Interviewer: An aspartate on one helix, with the binder's aromatic residues gathered around it, marks this site on a bacterial Activator of Hsp90 ATPase homologue 1/2-like C-terminal domain-containing protein. The binder is a nanobody.

The target is: MPRVDHAMLWIDAPAPRVFNAWTDPRALIEWLPPEGMRGRVARFDPQPGGSFRLTLTRTDGPAADAKSTDDSDVVEGRFVVVEPHARISVEVDFDSERPEFQGTMTMEWTFTTDKMGTTVRIAAWNVPPGIDPRDHEAGLASSLTNLSRYLAKEAA

The starting design is: QVQLQESGGGLEQAGDSLRLSCAASGLTFSSYTDGWFRQAPGKEREFVAYIGVYGPSTYYTNSVKGRFTISRDNAKNTVYLQMNSLKPEDTAVYYCARRRVFAFFRPKDDNGYWGQGTQVTVSS

Predicted starting complex, target first:
Amino acid sequence: MPRVDHAMLWIDAPAPRVFNAWTDPRALIEWLPPEGMRGRVARFDPQPGGSFRLTLTRTDGPAADAKSTDDSDVVEGRFVVVEPHARISVEVDFDSERPEFQGTMTMEWTFTTDKMGTTVRIAAWNVPPGIDPRDHEAGLASSLTNLSRYLAKEAA
Amino acid sequence: QVQLQESGGGLEQAGDSLRLSCAASGLTFSSYTDGWFRQAPGKEREFVAYIGVYGPSTYYTNSVKGRFTISRDNAKNTVYLQMNSLKPEDTAVYYCARRRVFAFFRPKDDNGYWGQGTQVTVSS
């Protein structure tokens, strides 16, 4: 059976605000990079067929400055679905010298109004087989937590 | 913020065993993978071992398979590297590394936090 990795979180913000934090590149680079990294936007066209390319680099350690381009994590792909305030589907390209980490993953984010907030669900498939499903689901959940924290800070 | 402190290095003879520890401090509910790397004099830092967040996922560089074991004690927030059947070629500074997973993480990328290193020297 095909693998599907999942995460979900209820976020105390209305769906338009949650959705816009994904599609506004200024917001996206504030919450998407994990702790210890910073992001830069090279391309970001949030409409069906539009491309995106983000570069994430380390913010600490002696090698960060000298190896910023070599140590960069590149998030690159294209939007497939952009349904305002409701759904974003992307194809994410993994380029690696190790075959088990290569491929194009599909990831879908849904935003459902739920009382005074938004339930955000992520589903991912065609995940490179070298990425352990439980580790990936932990990563999806971690990104949802970062998004929730970002929106809580912005509202204050 | 995460801080990493390696310990347990020292001078050993070939065939001996040694256990390295990497104590981490910071948030206890963080989603991290852990690894060990090493750097011999005049060489680039190389990957040694990896352990995933929740799964039984461990990976080792070929030269240490069957001899080294990575493990983690989540209650102590500590990562270990059990090194058996030591060889002179294992002589290096050993670094632990911890990286945060996220929606788009890529396992080969060495992003995150590093310790200061601990010296392991193996004589003939």

How do they meet?

Designer: That aspartate is target D135, which meets CDR2 and binder F105, while CDR3 also reaches a hydrophobic patch around target L32 and V75. Numbering is sequential along each chain, with no antibody scheme. All structures and binding outcomes here are computed predictions, not measurements.

Interviewer: What happens with G52→D in CDR2 and D110→E in CDR3?

Designer: Predicted binding is essentially unchanged, so the start remains the working design. Binder D52 only grazes target A138, and neither acid at 110 has a steady partner. The pose shifts, with binder Y32 trading its hydrogen bond to target E35 for one to D60.

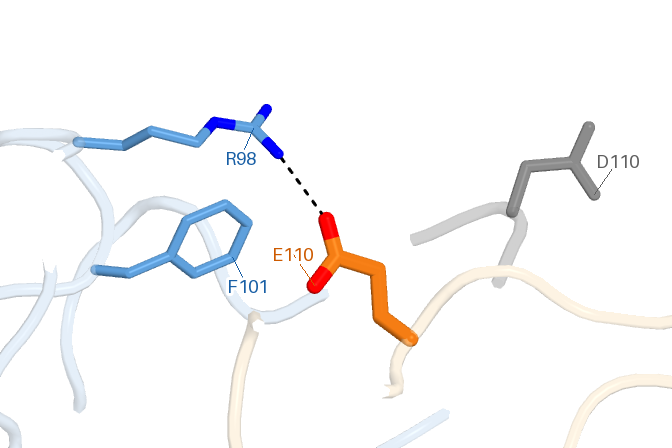
D110→E near target R98 and F101, with the old binder laid onto the new pose, the old side chain gray, the new orange and target residues blue. Throughout, dashed lines are the polar contacts of just the one model drawn; the text counts only contacts that most of the models share.

Interviewer: And G55→Y in CDR2, with R100→V and A103→F in CDR3?

Designer: This variant is predicted to bind far more weakly, and no reliable pose emerges. Valine cannot keep binder R100's salt bridge to target E35. Binder A103 normally lies against target L140, its backbone hydrogen-bonded to H136, G139 and S143, so a ring may not fit that close to the helix.

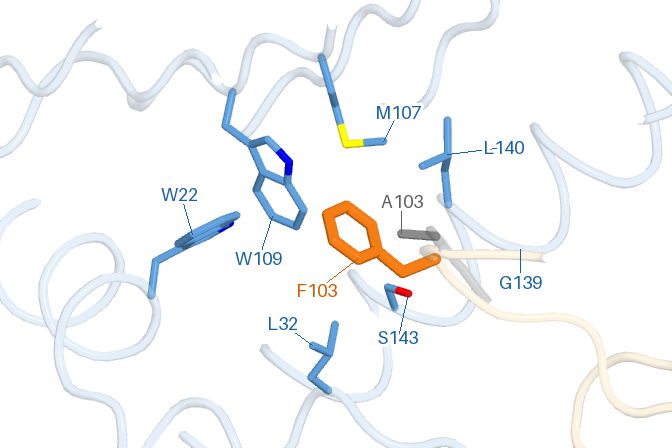
A103→F with target W22, L32, M107, L140 and S143.

Interviewer: What about V53→G in CDR2 and G112→A in CDR3?

Designer: Expected affinity stays about level, and neither is kept. Glycine at 53 gives up valine's packing against target D135 but retains the backbone hydrogen bond, which needs no side chain. Binder A112 merely brushes target R58.

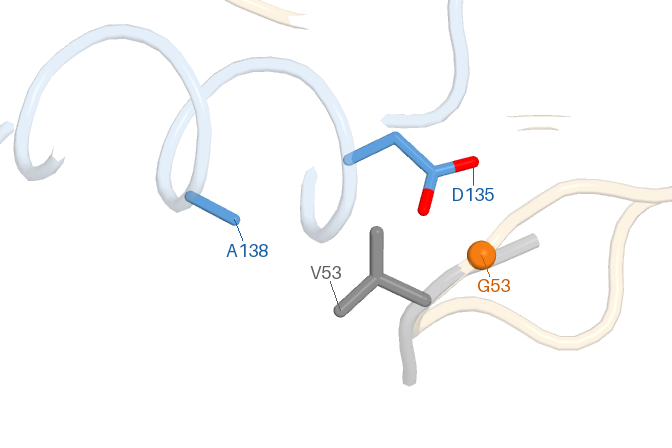
V53→G beside target D135 and A138.

Interviewer: How do P56→E in CDR2 and F105→K in CDR3 fare?

Designer: They leave predicted binding much the same, so the working design stands. Binder F105 rests against target I131, D135 and H136, whereas lysine keeps only I131. Binder E56 finds no steady partner. The pose shifts and binder R100 gains a salt bridge to target D60, which may compensate.

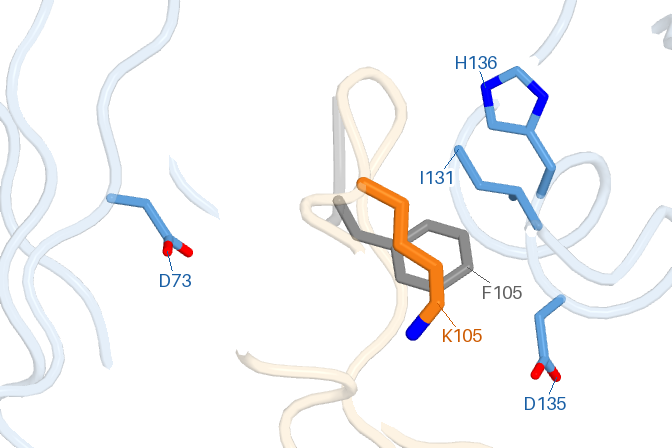
F105→K with target D73, I131, D135 and H136.

Interviewer: Suppose S57→E in CDR2 comes with A103→T?

Designer: The pair is expected to reduce affinity sharply, and the binder cannot be placed with confidence. Binder S57 sits against target D132, which could repel a glutamate. Threonine branches right beside the backbone and might crowd the helix at position 103. Either could be responsible.

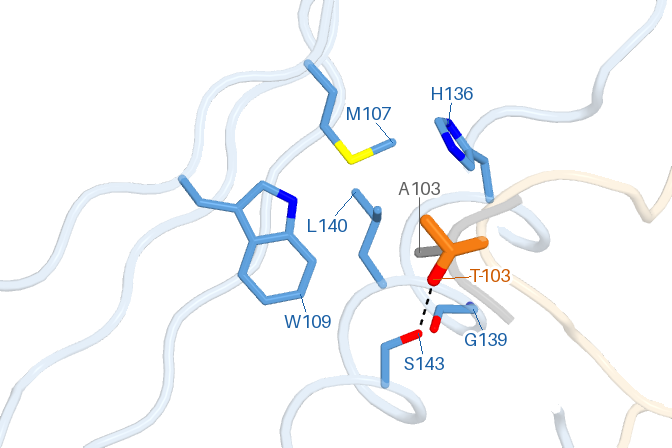
A103→T with target H136, G139, L140 and S143.

Interviewer: What does V53→G do alongside K108→G in CDR3?

Designer: This variant is predicted to bind more tightly and becomes the working design. Binder G53 keeps its backbone bond to target D135, binder G55 adds another, and binder Y59 settles against target E100 and F101. Position 108 goes from no steady contact to skimming target F101. The glycines may let the loops seat differently, though neither is tested alone.

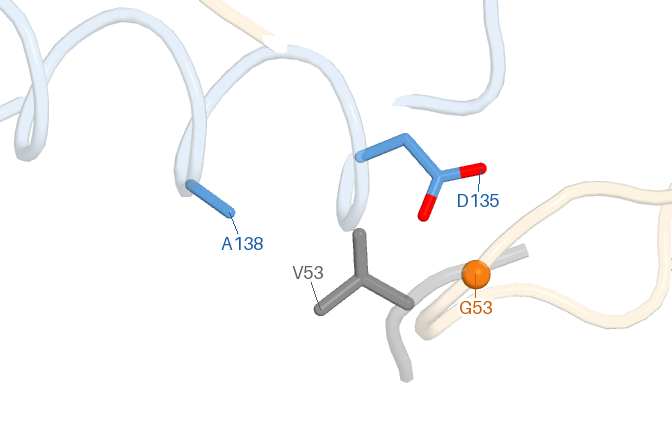
V53→G with target D135 and A138.

Interviewer: And P56→G with F102→W in CDR3?

Designer: Together they are predicted to strengthen binding, and both carry forward. Binder W102 keeps phenylalanine's contacts with target P34, L56 and V75 and also reaches L32, so the larger ring plausibly fills the hydrophobic patch better. Position 56 remains peripheral, and neighbouring G55 loses its bond to target D135. Their separate contributions are unknown.

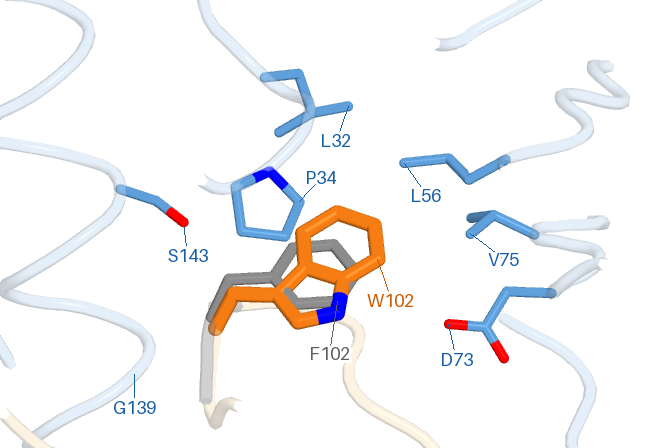
F102→W with target L32, P34, L56 and V75.

Interviewer: What comes of S57→G and D110→S?

Designer: Predicted binding is reduced, so both are dropped. In the working design, binder S57 hydrogen-bonds to target D132, and glycine loses that contact. Binder S110 only grazes target R58, D71 and D73, apparently offering little in return.

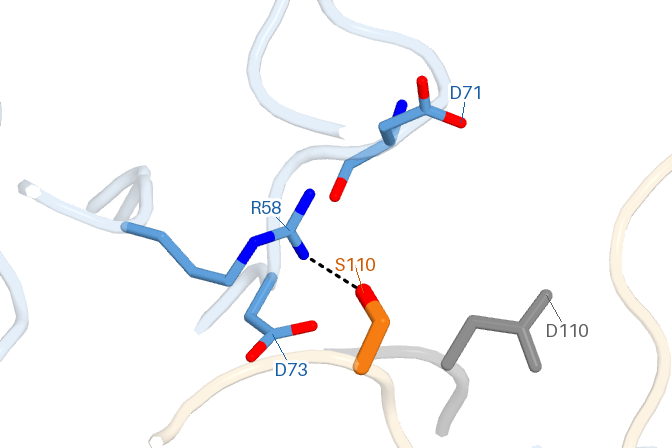
D110→S near target R58, D71 and D73.

Interviewer: How about A103→L with Y113→N, both in CDR3?

Designer: The variant is expected to be a weaker binder and is set aside. Leucine adds contacts with target L32, M107 and W109 but loses the backbone bond to G139. Binder Y113's packing and hydrogen bond with target D60 give way to an asparagine bond to R58. The extra hydrophobic contact seems not to repay those losses.

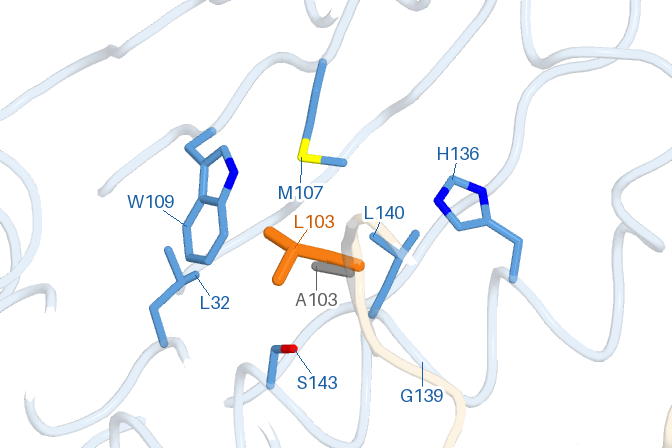
A103→L with target L32, M107, W109 and G139.

Interviewer: And A103→Q with N111→L, in the same loop?

Designer: These are predicted to weaken binding, and the working design stays. Glutamine reaches target L32 and M107 and hydrogen-bonds to S143, but the backbone bond to G139 disappears again. Leucine at 111 cannot replace asparagine's hydrogen bond to target D73 and finds no lasting contact.

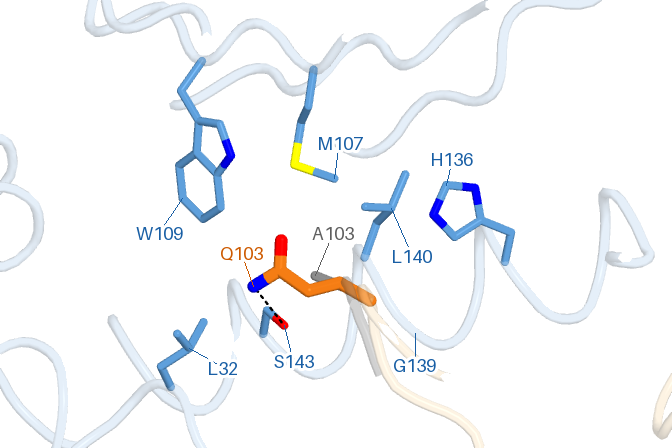
A103→Q with target L32, M107, G139 and S143.

Interviewer: What if the neighbouring phenylalanines change together, F104→L and F105→Q?

Designer: Predicted binding is greatly reduced, so neither is kept. Binder L104 still meets target L32, V75, V92 and M107, while binder Q105 loses the packing against target I131, D135 and H136. That suggests position 105, but lysine there is tolerated in an earlier variant, so the smaller side chain at 104 may matter too.

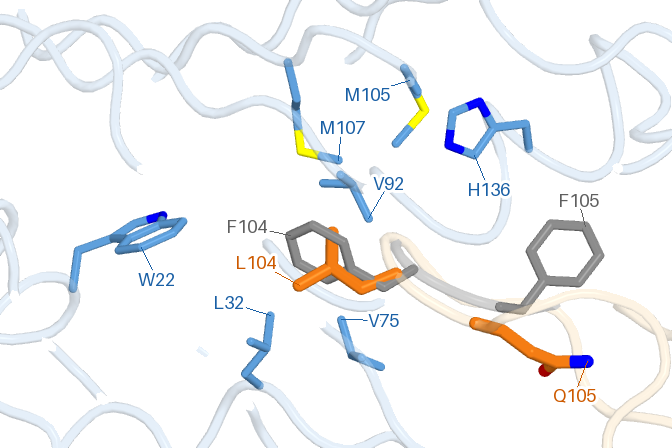
F104→L and F105→Q with target L32, V75, V92, M107 and H136.

Interviewer: Where do F105→W, R106→K and Y113→Q lead?

Designer: This CDR3 variant is predicted to bind more weakly and is dropped. Tryptophan holds target I131 and D135 but loses H136. Lysine still lies against target F94, without arginine's hydrogen bonds to the backbone of V74 and D95. Glutamine at 113 loses target D60. Any of these could contribute.

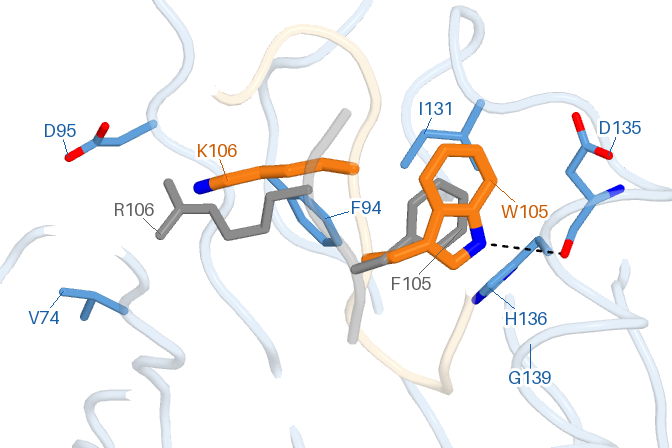
R106→K and F105→W with target V74, F94, D95, I131 and H136.

Interviewer: What about F105→P and N111→D?

Designer: Expect a much weaker binder; the working design is retained. Proline touches target I131 and H136 but not D135, and it constrains the backbone. Binder D111 leaves target D73 for a salt bridge with R58, as its charge would suggest. The pose shifts and binder G53 loses its bond to target D135, so the disturbance extends into CDR2.

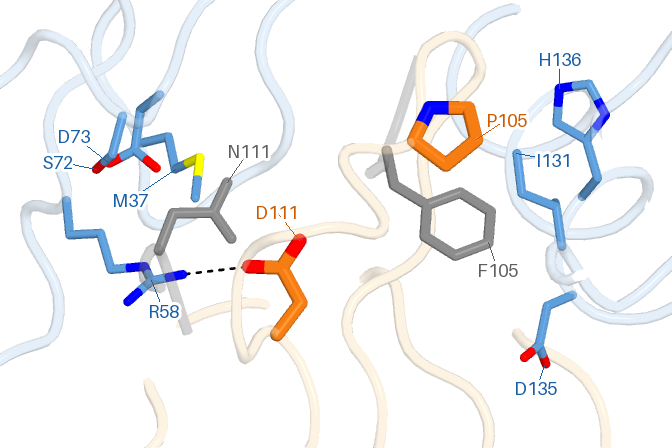
F105→P and N111→D with target R58, D73, I131, D135 and H136.

Interviewer: And S31→V in CDR1, with G52→S and D110→K?

Designer: The combination is expected to enhance affinity and becomes the working design. Each position turns a glancing contact into packing: binder V31 against target A138, binder S52 against target D132, and binder K110 against target D70. Valine suits alanine's small nonpolar surface, and lysine plausibly suits the target's acidic stretch of D70, D71 and D73. No single substitution can take the credit.

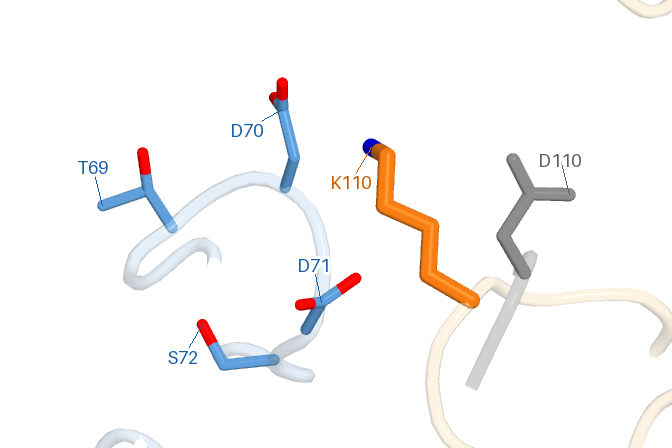
D110→K beside target T69, D70, D71 and S72.

Interviewer: What happens with Y54→S in CDR2, plus D109→E and N111→G in CDR3?

Designer: Predicted binding is about unchanged, and they are not adopted. Binder S54 hydrogen-bonds to target D132 and R134. Glutamate at 109 avoids aspartate's close approach to the like-charged target D73, and binder G111 swaps contacts with target M37 and D73 for backbone bonds to D70 and S72. Binder Y59 and V101 lose some packing, perhaps cancelling the gains.

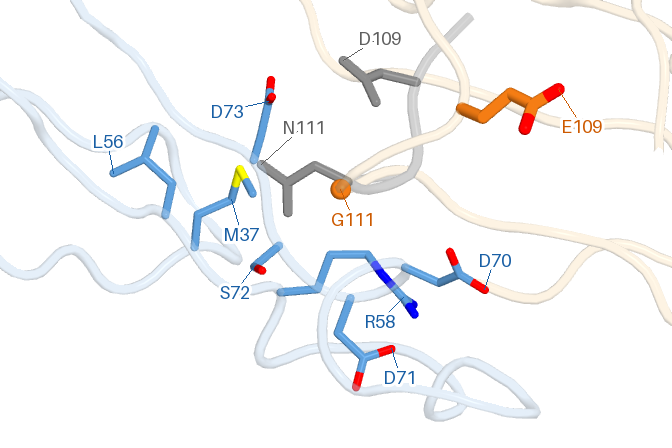
N111→G and D109→E with target M37, D70, S72 and D73.

Interviewer: Which design is best overall?

Designer: The one carrying S31→V, G52→S, V53→G, P56→G, F102→W, K108→G and D110→K. It is predicted to bind far more tightly than the start, with moderate confidence in the modelled interface.

Its sequence is: QVQLQESGGGLEQAGDSLRLSCAASGLTFSVYTDGWFRQAPGKEREFVAYISGYGGSTYYTNSVKGRFTISRDNAKNTVYLQMNSLKPEDTAVYYCARRRVWAFFRPGDKNGYWGQGTQVTVSS

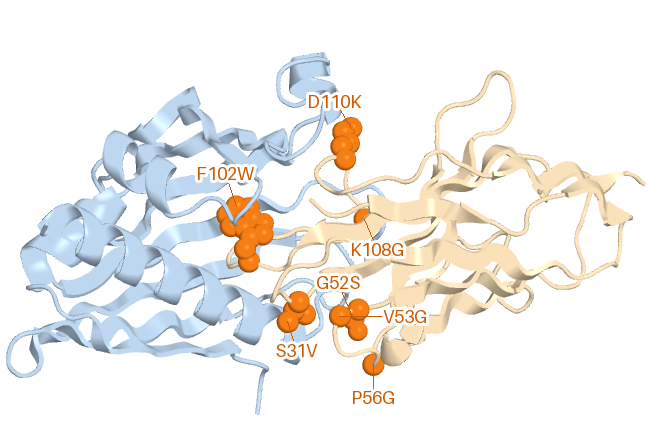
The whole final complex, with the target pale blue, the binder pale orange and side chains that differ from the start as orange spheres.

Interviewer: So what does this target want from a binder?

Designer: The predictions favor a hydrophobic CDR3 core: tryptophan at 102 and phenylalanine at 104 against target L32 and V75, phenylalanine at 105 against target I131 and H136, and a small alanine at 103 whose backbone bonds to the helix. Around it, they favor binder R106 reaching the target's backbone, lysine at 110 by the acidic stretch, and asparagine at 111, though glycine there appears tolerable. In CDR2 they favor small residues at 52, 53 and 56, with backbone bonds from 53 and 54 to target D135, and in CDR1 a valine at 31.

They disfavor enlarging binder A103, putting glutamine, proline or tryptophan at 105, and replacing binder S57 or Y113. Since every variant combines substitutions, each of these preferences is an inference.